The starting design was a 69-residue minibinder that laid two helices against a mostly helical patch of bacterial Ktr system potassium uptake protein A.

Target: MEQQIMIVGLGQFGMSLARTLSEKGAEVLAIDVRKDLVEEAAGFVTEALVMDATDEQQLSRLQPAKRDVVVCAIGEESRESSIVCTALLRQMGAPLVIARANQQMHERILRLVGAHQVINPEKEFGKRFAQRLIYRDVFPQTTLGDDLQLNEIRVQPGMVGKSLVDLALPKRFGVMVAAIRRSHDGRLVQPSPGEALKEGDHLVIVSEESAIPNLLKGV

Starting binder: RERGLKIVLKQMVENIVKEAGGKEVSYEDVSVVFKDVLIDIFGFTPEEAELKAREQYAEIRRRIKEARQ

Co-folded model of the target and the binder:
């Protein structure tokens, strides 16, 4: 059964989300007050409507409670609309309300009016991008919750020719290798503990953030 | 407008009461977020925001007391 997703707000984030979800086969209902943005989305979403999402009667006609996910992608340009729309969607019984925030206080307010999840794409991208600028051999993938991260790193010169057994990464650095990306074909394989690491390979690792600089220095 | 404010404050009260789980909350714990919403989002003066935040706090306390009964 295809997911039915409502997206409120078609700024850069909302438009990109609507396009990508549509490309992946979701049924997308997109809304914004700005006609030109709605017309753009209409080219690829299931349905696009010009609407003020803070108008309770208009919003209720779209039956948010029957959608699988509702995303309030309204950003900093109208924090009032973002907060009111989120509150309305929760009052109307939408089962999963995800709201976009740009600031910590905005995030606190969205949670208090009932958002089930709050995302901050600029903050998350900024953290990942900073790691790429500082650690050219680290490719950030995702956080796993609490303080754990999933990252991909280039095999360092000091690792080449050594096995994972030789390197003892868990004991020395608190790093667990989940997979190896082979340089010759780019495929992810399960780590073989005794096999020597090769130049150009990447290690997919699970660790705390602080383990990464220690690992890079210590090998 | 006024209806949007009413909905926002209602949802904030409901969620604060739910998360309190029957424990009392102090005005200091909740006043900052109410005032930030009232001043920064809805344009209240600090004096108006203080009065409105006190009203919302009184409602929170009433609902917590009722949940204990």
């Amino acid at each position: 059964m295809e997911q039915q997703i409502m997206i409120v707000g078609l700024g850069q984030f909302g438009m990109s989300l609507a396009r990508t979800l549509s490309e992946k086969g979701a049924e997308v209902l997109a809304i914004d007050v700005r006609k030109d943005l709605v017309e753009e989305a209409a080219g690829f979403v299931t349905e696009a409507l010009v609407m003020d999402a803070t108008d309770e009667q208009q919003l209720s006609r779209l039956q948010p409670a029957k959608r699988d996910v509702v995303v309030c992608a309204i950003g900093e340009e109208s924090r009032e609309s973002s907060i009111v729309c989120t509150a309305l969607l929760r009052q109307m019984g939408a089962p999963l309300v995800i709201a976009r925030a740009n600031q910590q206080m905005h995030e606190r307010i969205l949670r208090l009016v009932g958002a089930h999840q709050v995302i901050n794409p600029e903050k998350e991208f900024g953290k990942r991008f900073a790691q790429r600028l500082i650690y050219r051999d680290v490719f950030p993938q995702t956080t796993l919750g609490d303080d754990l991260q999933l990252n991909e790193i280039r095999v360092q010169p000091g690792m080449v020719g050594k096995s994972l057994v030789d390197l003892a990464l868990p004991k020395r650095f608190g790093v667990m290798v989940a997979a190896i990306r082979r340089s010759h074909d780019g495929r992810l394989v399960q780590p073989s503990p005794g096999e020597a690491l090769k130049e150009g390979d990447h290690l997919v690792i699970v660790s705390e953030e602080s383990a990464i600089p220690n690992l890079l220095k210590g090998v | 407008r006024e209806r949007g404010l009413k909905i926002v404050l209602k949802q904030m009260v409901e969620n604060i009461v739910k998360e309190a789980g029957g424990k009392e909350v102090s005005y200091e714990d909740v006043s900052v977020v109410f005032k930030d919403v009232l001043i920064d989002i809805f344009g209240f003066t600090p004096e108006e925001a203080e009065l409105k935040a006190r009203e919302q706090y009184a409602e929170i306390r009433r609902r917590i007391k009722e949940a204990r009964q």

On the binder's first helix, Ile7, Val8 and Met12 covered target Ile83, Val84, Ala87, Leu88 and Leu112, while Gln11 and Asn15 hydrogen-bonded to the target's backbone. The second helix rested against target Met105 and Ile109 and reached across to Arg79 and Glu80. All structures and binding effects here are computed predictions that only experiments could confirm.

## Design 1: I7Y/F42Y

The double swap I7Y/F42Y scored below the start. Binder Ile7 had rested on target Ala87 and Leu88, whereas tyrosine lay against Gln91, and binder Tyr42 only grazed target Glu80, where phenylalanine had packed. Either loss could have been responsible.

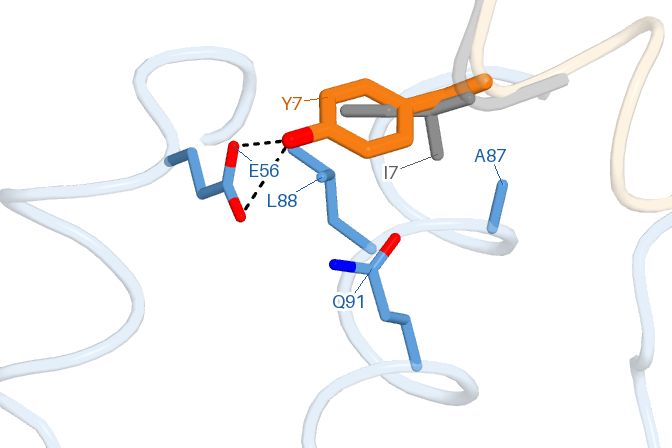
I7Y near target Glu56, Ala87, Leu88 and Gln91, with the old side chain gray, the new one orange and target residues blue. Throughout, dashed lines are the polar contacts of just the one model drawn; the text follows the consensus of the predictions, so the two can differ.

## Design 2: V8I

With V8I, the binder was far less likely to bind, by the model. Binder Val8 had sat against target Ile83 and Val84, and the isoleucine version could not be placed reliably. The difference is one methylene group, which suggested a tight space.

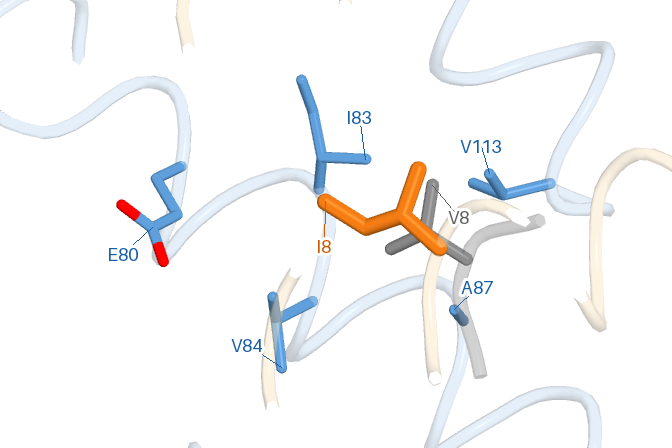
V8I with target Glu80, Ile83, Val84, Ala87 and Val113.

## Design 3: D36M

D36M left the prediction essentially unchanged. Methionine leaned on target Met105 as aspartate had, while binder Gln11 traded its backbone hydrogen bond from target Val113 to Ala87. The start remained the incumbent.

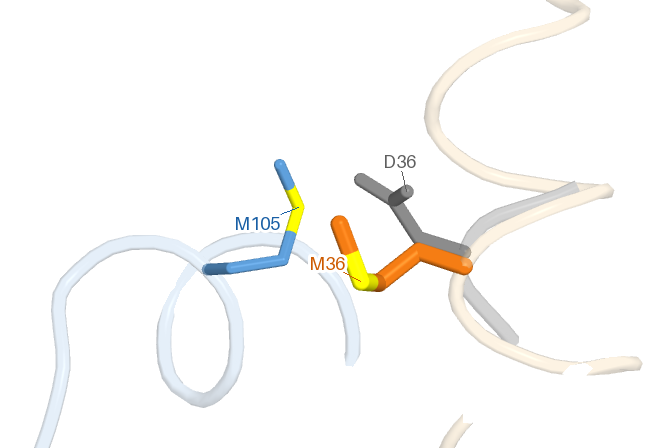
D36M beside target Met105.

## Design 4: Q11L/V33Q

The calculation strongly disfavored Q11L/V33Q, and no dependable pose emerged. Leucine cannot make the side-chain hydrogen bond that binder Gln11 had offered target Val113. Glutamine, meanwhile, put a polar group where binder Val33 had touched the greasy target Met105 and Leu112. Both were plausible costs.

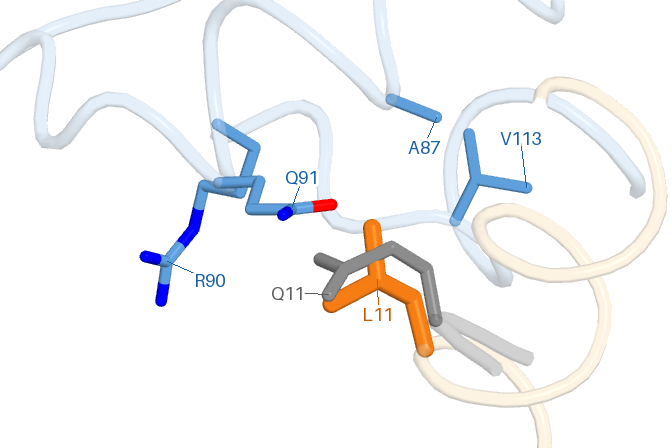
Q11L with target Ala87, Arg90, Gln91 and Val113.

## Design 5: I41M

The predicted effect of I41M was negative. Binder Ile41 had nestled against target Arg79, Glu80 and Ile83, but with methionine the docking became uncertain. A flexible, unbranched chain may have filled that spot less well.

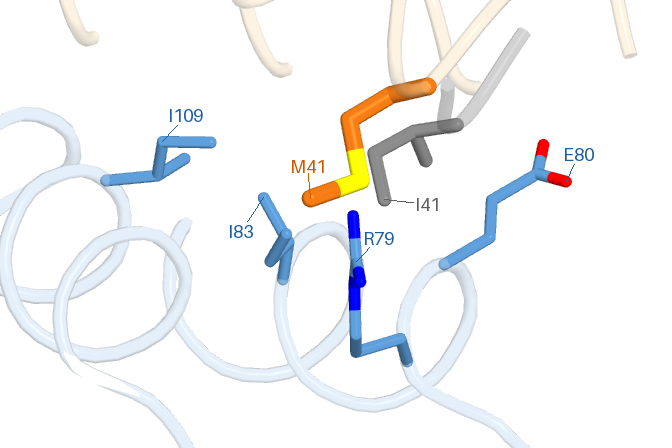
I41M with target Arg79, Glu80, Ile83 and Ile109.

## Design 6: Q11L/M12W/D40Q

Q11L/M12W/D40Q scored far below the start and gave no trustworthy pose. It again removed the amide at binder position 11, and put a bulky indole where binder Met12 had met target Leu112. Binder Asp40 had only brushed target Arg79, making it a less obvious suspect, though the effects could not be separated.

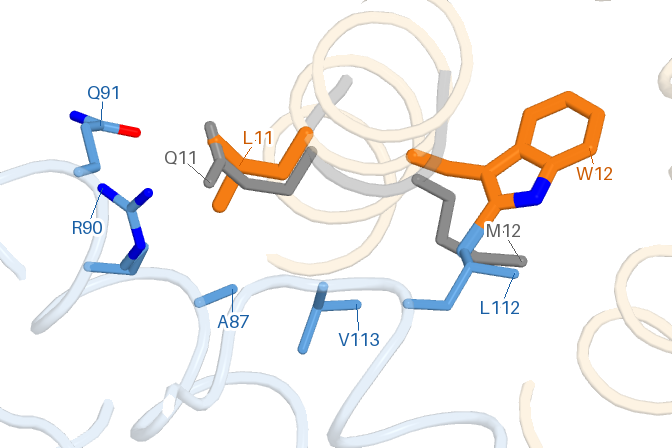
Q11L and M12W with target Ala87, Arg90, Gln91, Leu112 and Val113.

## Design 7: N15V/V37Y

N15V/V37Y came out about level with the start and was not kept. Binder Val15 touched target Leu112 and Val113 but lacked asparagine's backbone hydrogen bond, while binder Tyr37 reached target Ile83 as well as Ile109. New polar contacts elsewhere, with target Gln91 and Arg108, may have helped balance the trade.

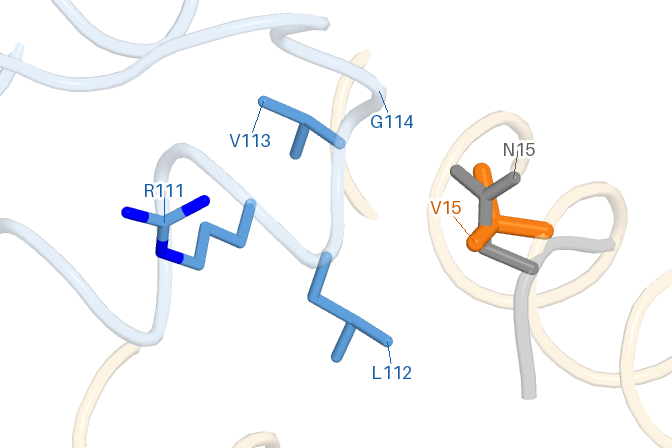
N15V with target Arg111, Leu112, Val113 and Gly114.

## Design 8: Q11N/N15R/D29E

Q11N/N15R/D29E was favored by the calculation and became the incumbent. Binder Asn11 hydrogen-bonded to the backbone of both target Ala87 and Val113, where glutamine had bonded only to Val113. Binder Arg15 shifted its position's backbone bond from target Leu112 to Arg111, but sat near the like-charged target Arg90. Binder position 29 made no lasting contact either way. The shorter amide at 11 was an appealing explanation, although it was not tested alone.

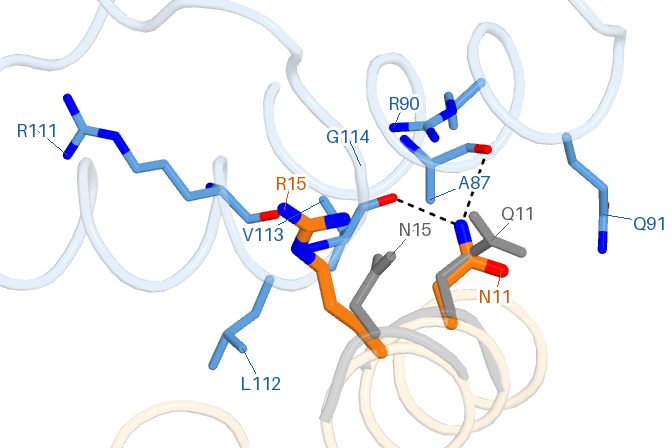
Q11N and N15R with target Ala87, Arg90, Arg111, Leu112 and Val113.

## Design 9: N11V

N11V was expected to hurt badly. Valine's side chain can make neither of the hydrogen bonds from binder Asn11 to target Ala87 and Val113, and the complex lost its well-defined arrangement. This single swap was the clearest sign that the position needed a polar group.

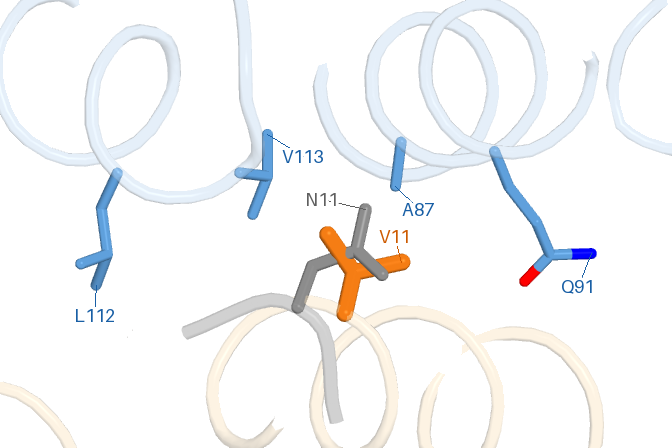
N11V with target Ala87, Gln91, Leu112 and Val113.

## Design 10: K10H/M12D/F42R

By the model, K10H/M12D/F42R made binding far less likely, with no settled pose. Replacing binder Met12 with a carboxylate beside target Leu112 probably carried a desolvation cost. However, binder Phe42 also lost the ring that had lain on target Glu80, and binder Lys10 had lightly touched target Gln91, so the cause stayed open.

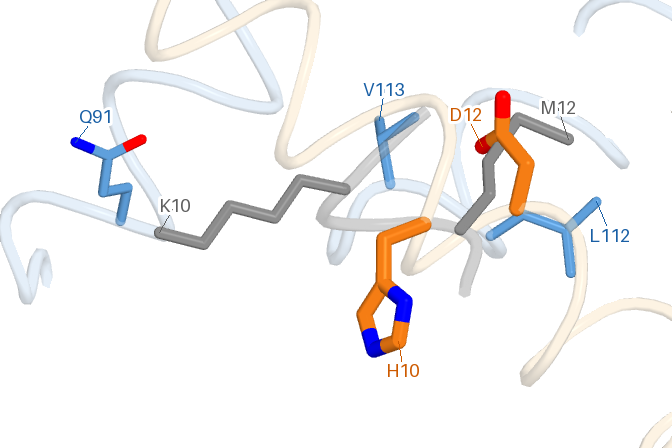
M12D and K10H with target Gln91, Leu112 and Val113.

## Design 11: A20D

A20D scored below the incumbent. Neither residue at binder position 20 had a steady partner on the target, so direct contacts did not explain it. Aspartate suits helices less well than alanine, and binder Lys18 now approached the positive target Arg90; either might have mattered.

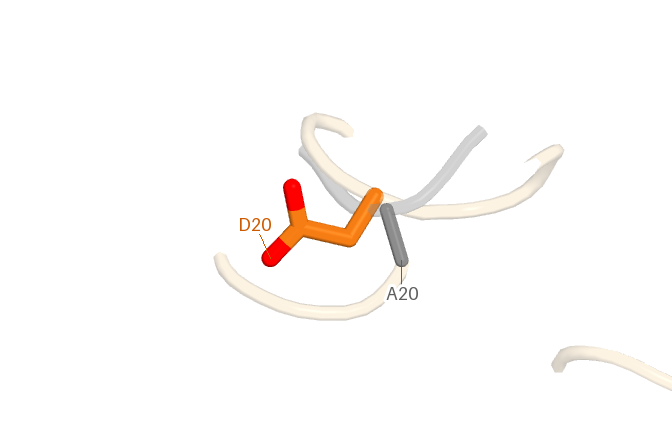
A20D, with no target residue near enough to draw.

## Design 12: R15N/K18E

The predicted effect of R15N/K18E was positive, and both swaps were carried forward. Restoring binder Asn15 recovered the backbone bond to target Leu112 and removed a positive charge near target Arg90. Binder Glu18, like the lysine before it, had no steady contact, though binder Glu19 gained a salt bridge to target Arg108. A less positive helix probably suited this arginine-rich edge.

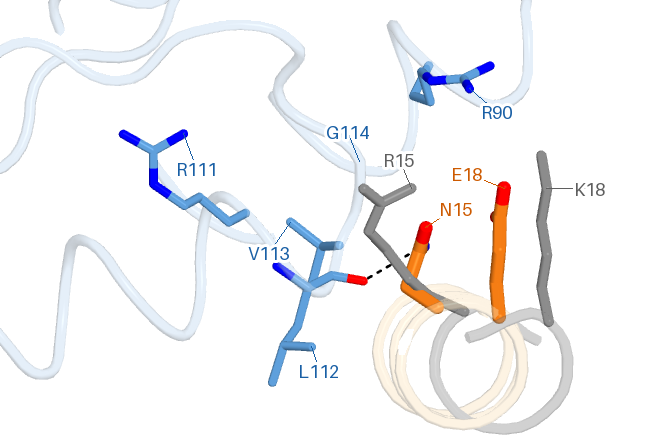
R15N and K18E with target Arg90, Arg111, Leu112, Val113 and Gly114.

## Design 13: I7V

I7V made no appreciable difference to the calculation, so the incumbent stayed. Valine kept the contacts with target Ala87 and Gln91 and added Leu88, while binder Phe42 slipped off target Glu80. A smaller branched side chain appeared adequate here.

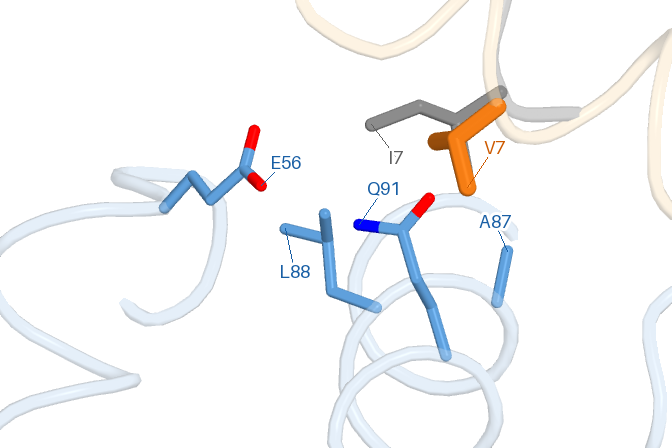
I7V with target Glu56, Ala87, Leu88 and Gln91.

## Design 14: V8I

Tried on this newer background, V8I was disfavored by the calculation. This time isoleucine had a defined position, touching target Ile83, Val84 and Val113 just as valine had. Contacts on the binder's second helix shifted: Asp40 paired with target Arg79, and Phe42 left target Glu80. The extra bulk may have nudged the binder without reaching any new partner itself.

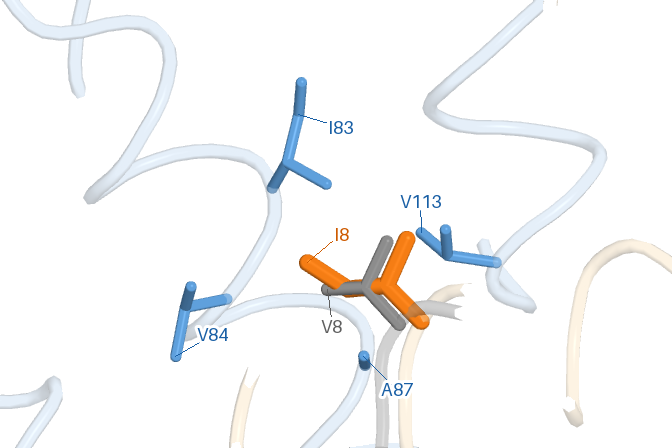
V8I with target Ile83, Val84, Ala87 and Val113.

## Design 15: D36Y

D36Y scored above the incumbent and replaced it. Binder Asp36 had formed a salt bridge with target Arg79 and touched Met105. Tyrosine hydrogen-bonded to target Arg79 and Gln103 while lying against Met105 and Ile109. Since methionine had been neutral here on the starting background, the gain probably came from combining a ring with a polar tip, beyond simply removing a charge.

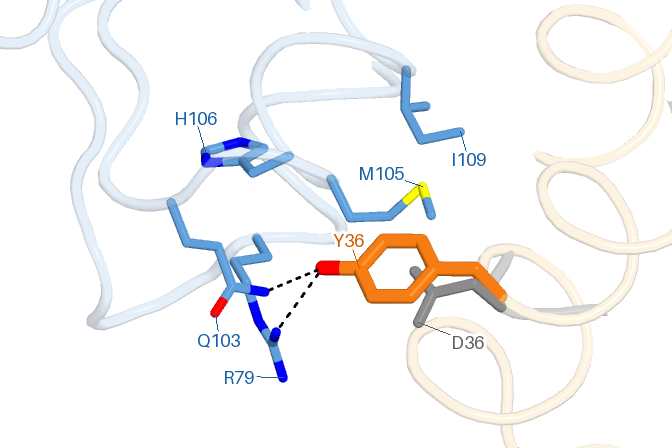
D36Y with target Arg79, Gln103, Met105, His106 and Ile109.

## Design 16: G4A

G4A was predicted to be neutral and was not adopted. Alanine settled against target Val84, which binder Gly4 had hardly reached, but the added contact brought no clear benefit.

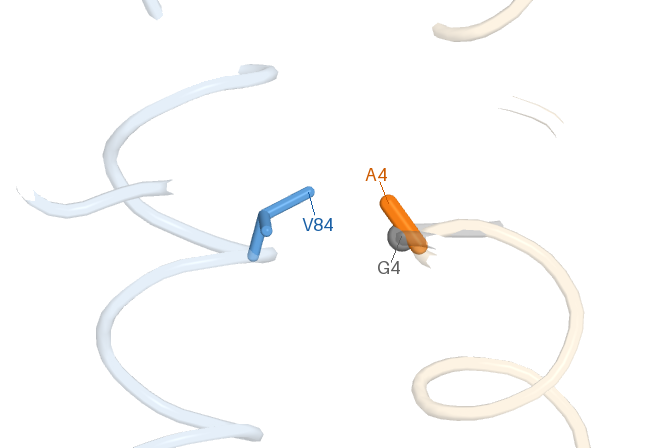
G4A beside target Val84.

## The final design and what the target wants

The best was design 15, which differed from the start by Q11N/K18E/D29E/D36Y. It was far more likely to bind than the start, by the model, and its interface was predicted with confidence.

Final binder: RERGLKIVLKNMVENIVEEAGGKEVSYEEVSVVFKYVLIDIFGFTPEEAELKAREQYAEIRRRIKEARQ

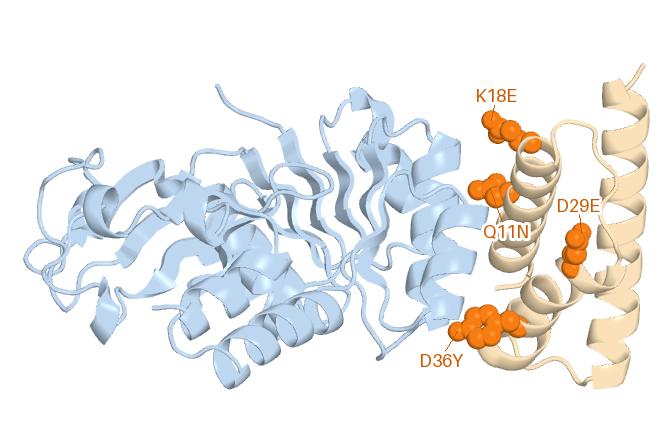
The final complex, with the target pale blue, the binder pale orange and side chains changed from the start as orange spheres.

The predictions favored a snug hydrophobic core with short amides bonding to the target's backbone. On the binder's first helix, that meant isoleucine or valine at 7, valine at 8 against target Ile83 and Val84, and methionine at 12 on target Leu112. Binder Asn11 bridged target Ala87 and Val113, while binder Asn15 bonded to target Leu112 but seemed more replaceable.

On the binder's second helix, the calculation preferred tyrosine at 36, where it could both pack and hydrogen-bond. Binder Val33, Val37, Ile41 and Phe42 supplied the surrounding nonpolar surface.

The predictions argued against enlarging binder Val8, putting a hydrophobic residue at 11, or using aspartate at 20 or methionine at 41. More tentatively, since the evidence came from combined swaps, they discouraged charge or great bulk at 12, tyrosine at 7, polar replacements at 33 and 42, and positive charge near target Arg90.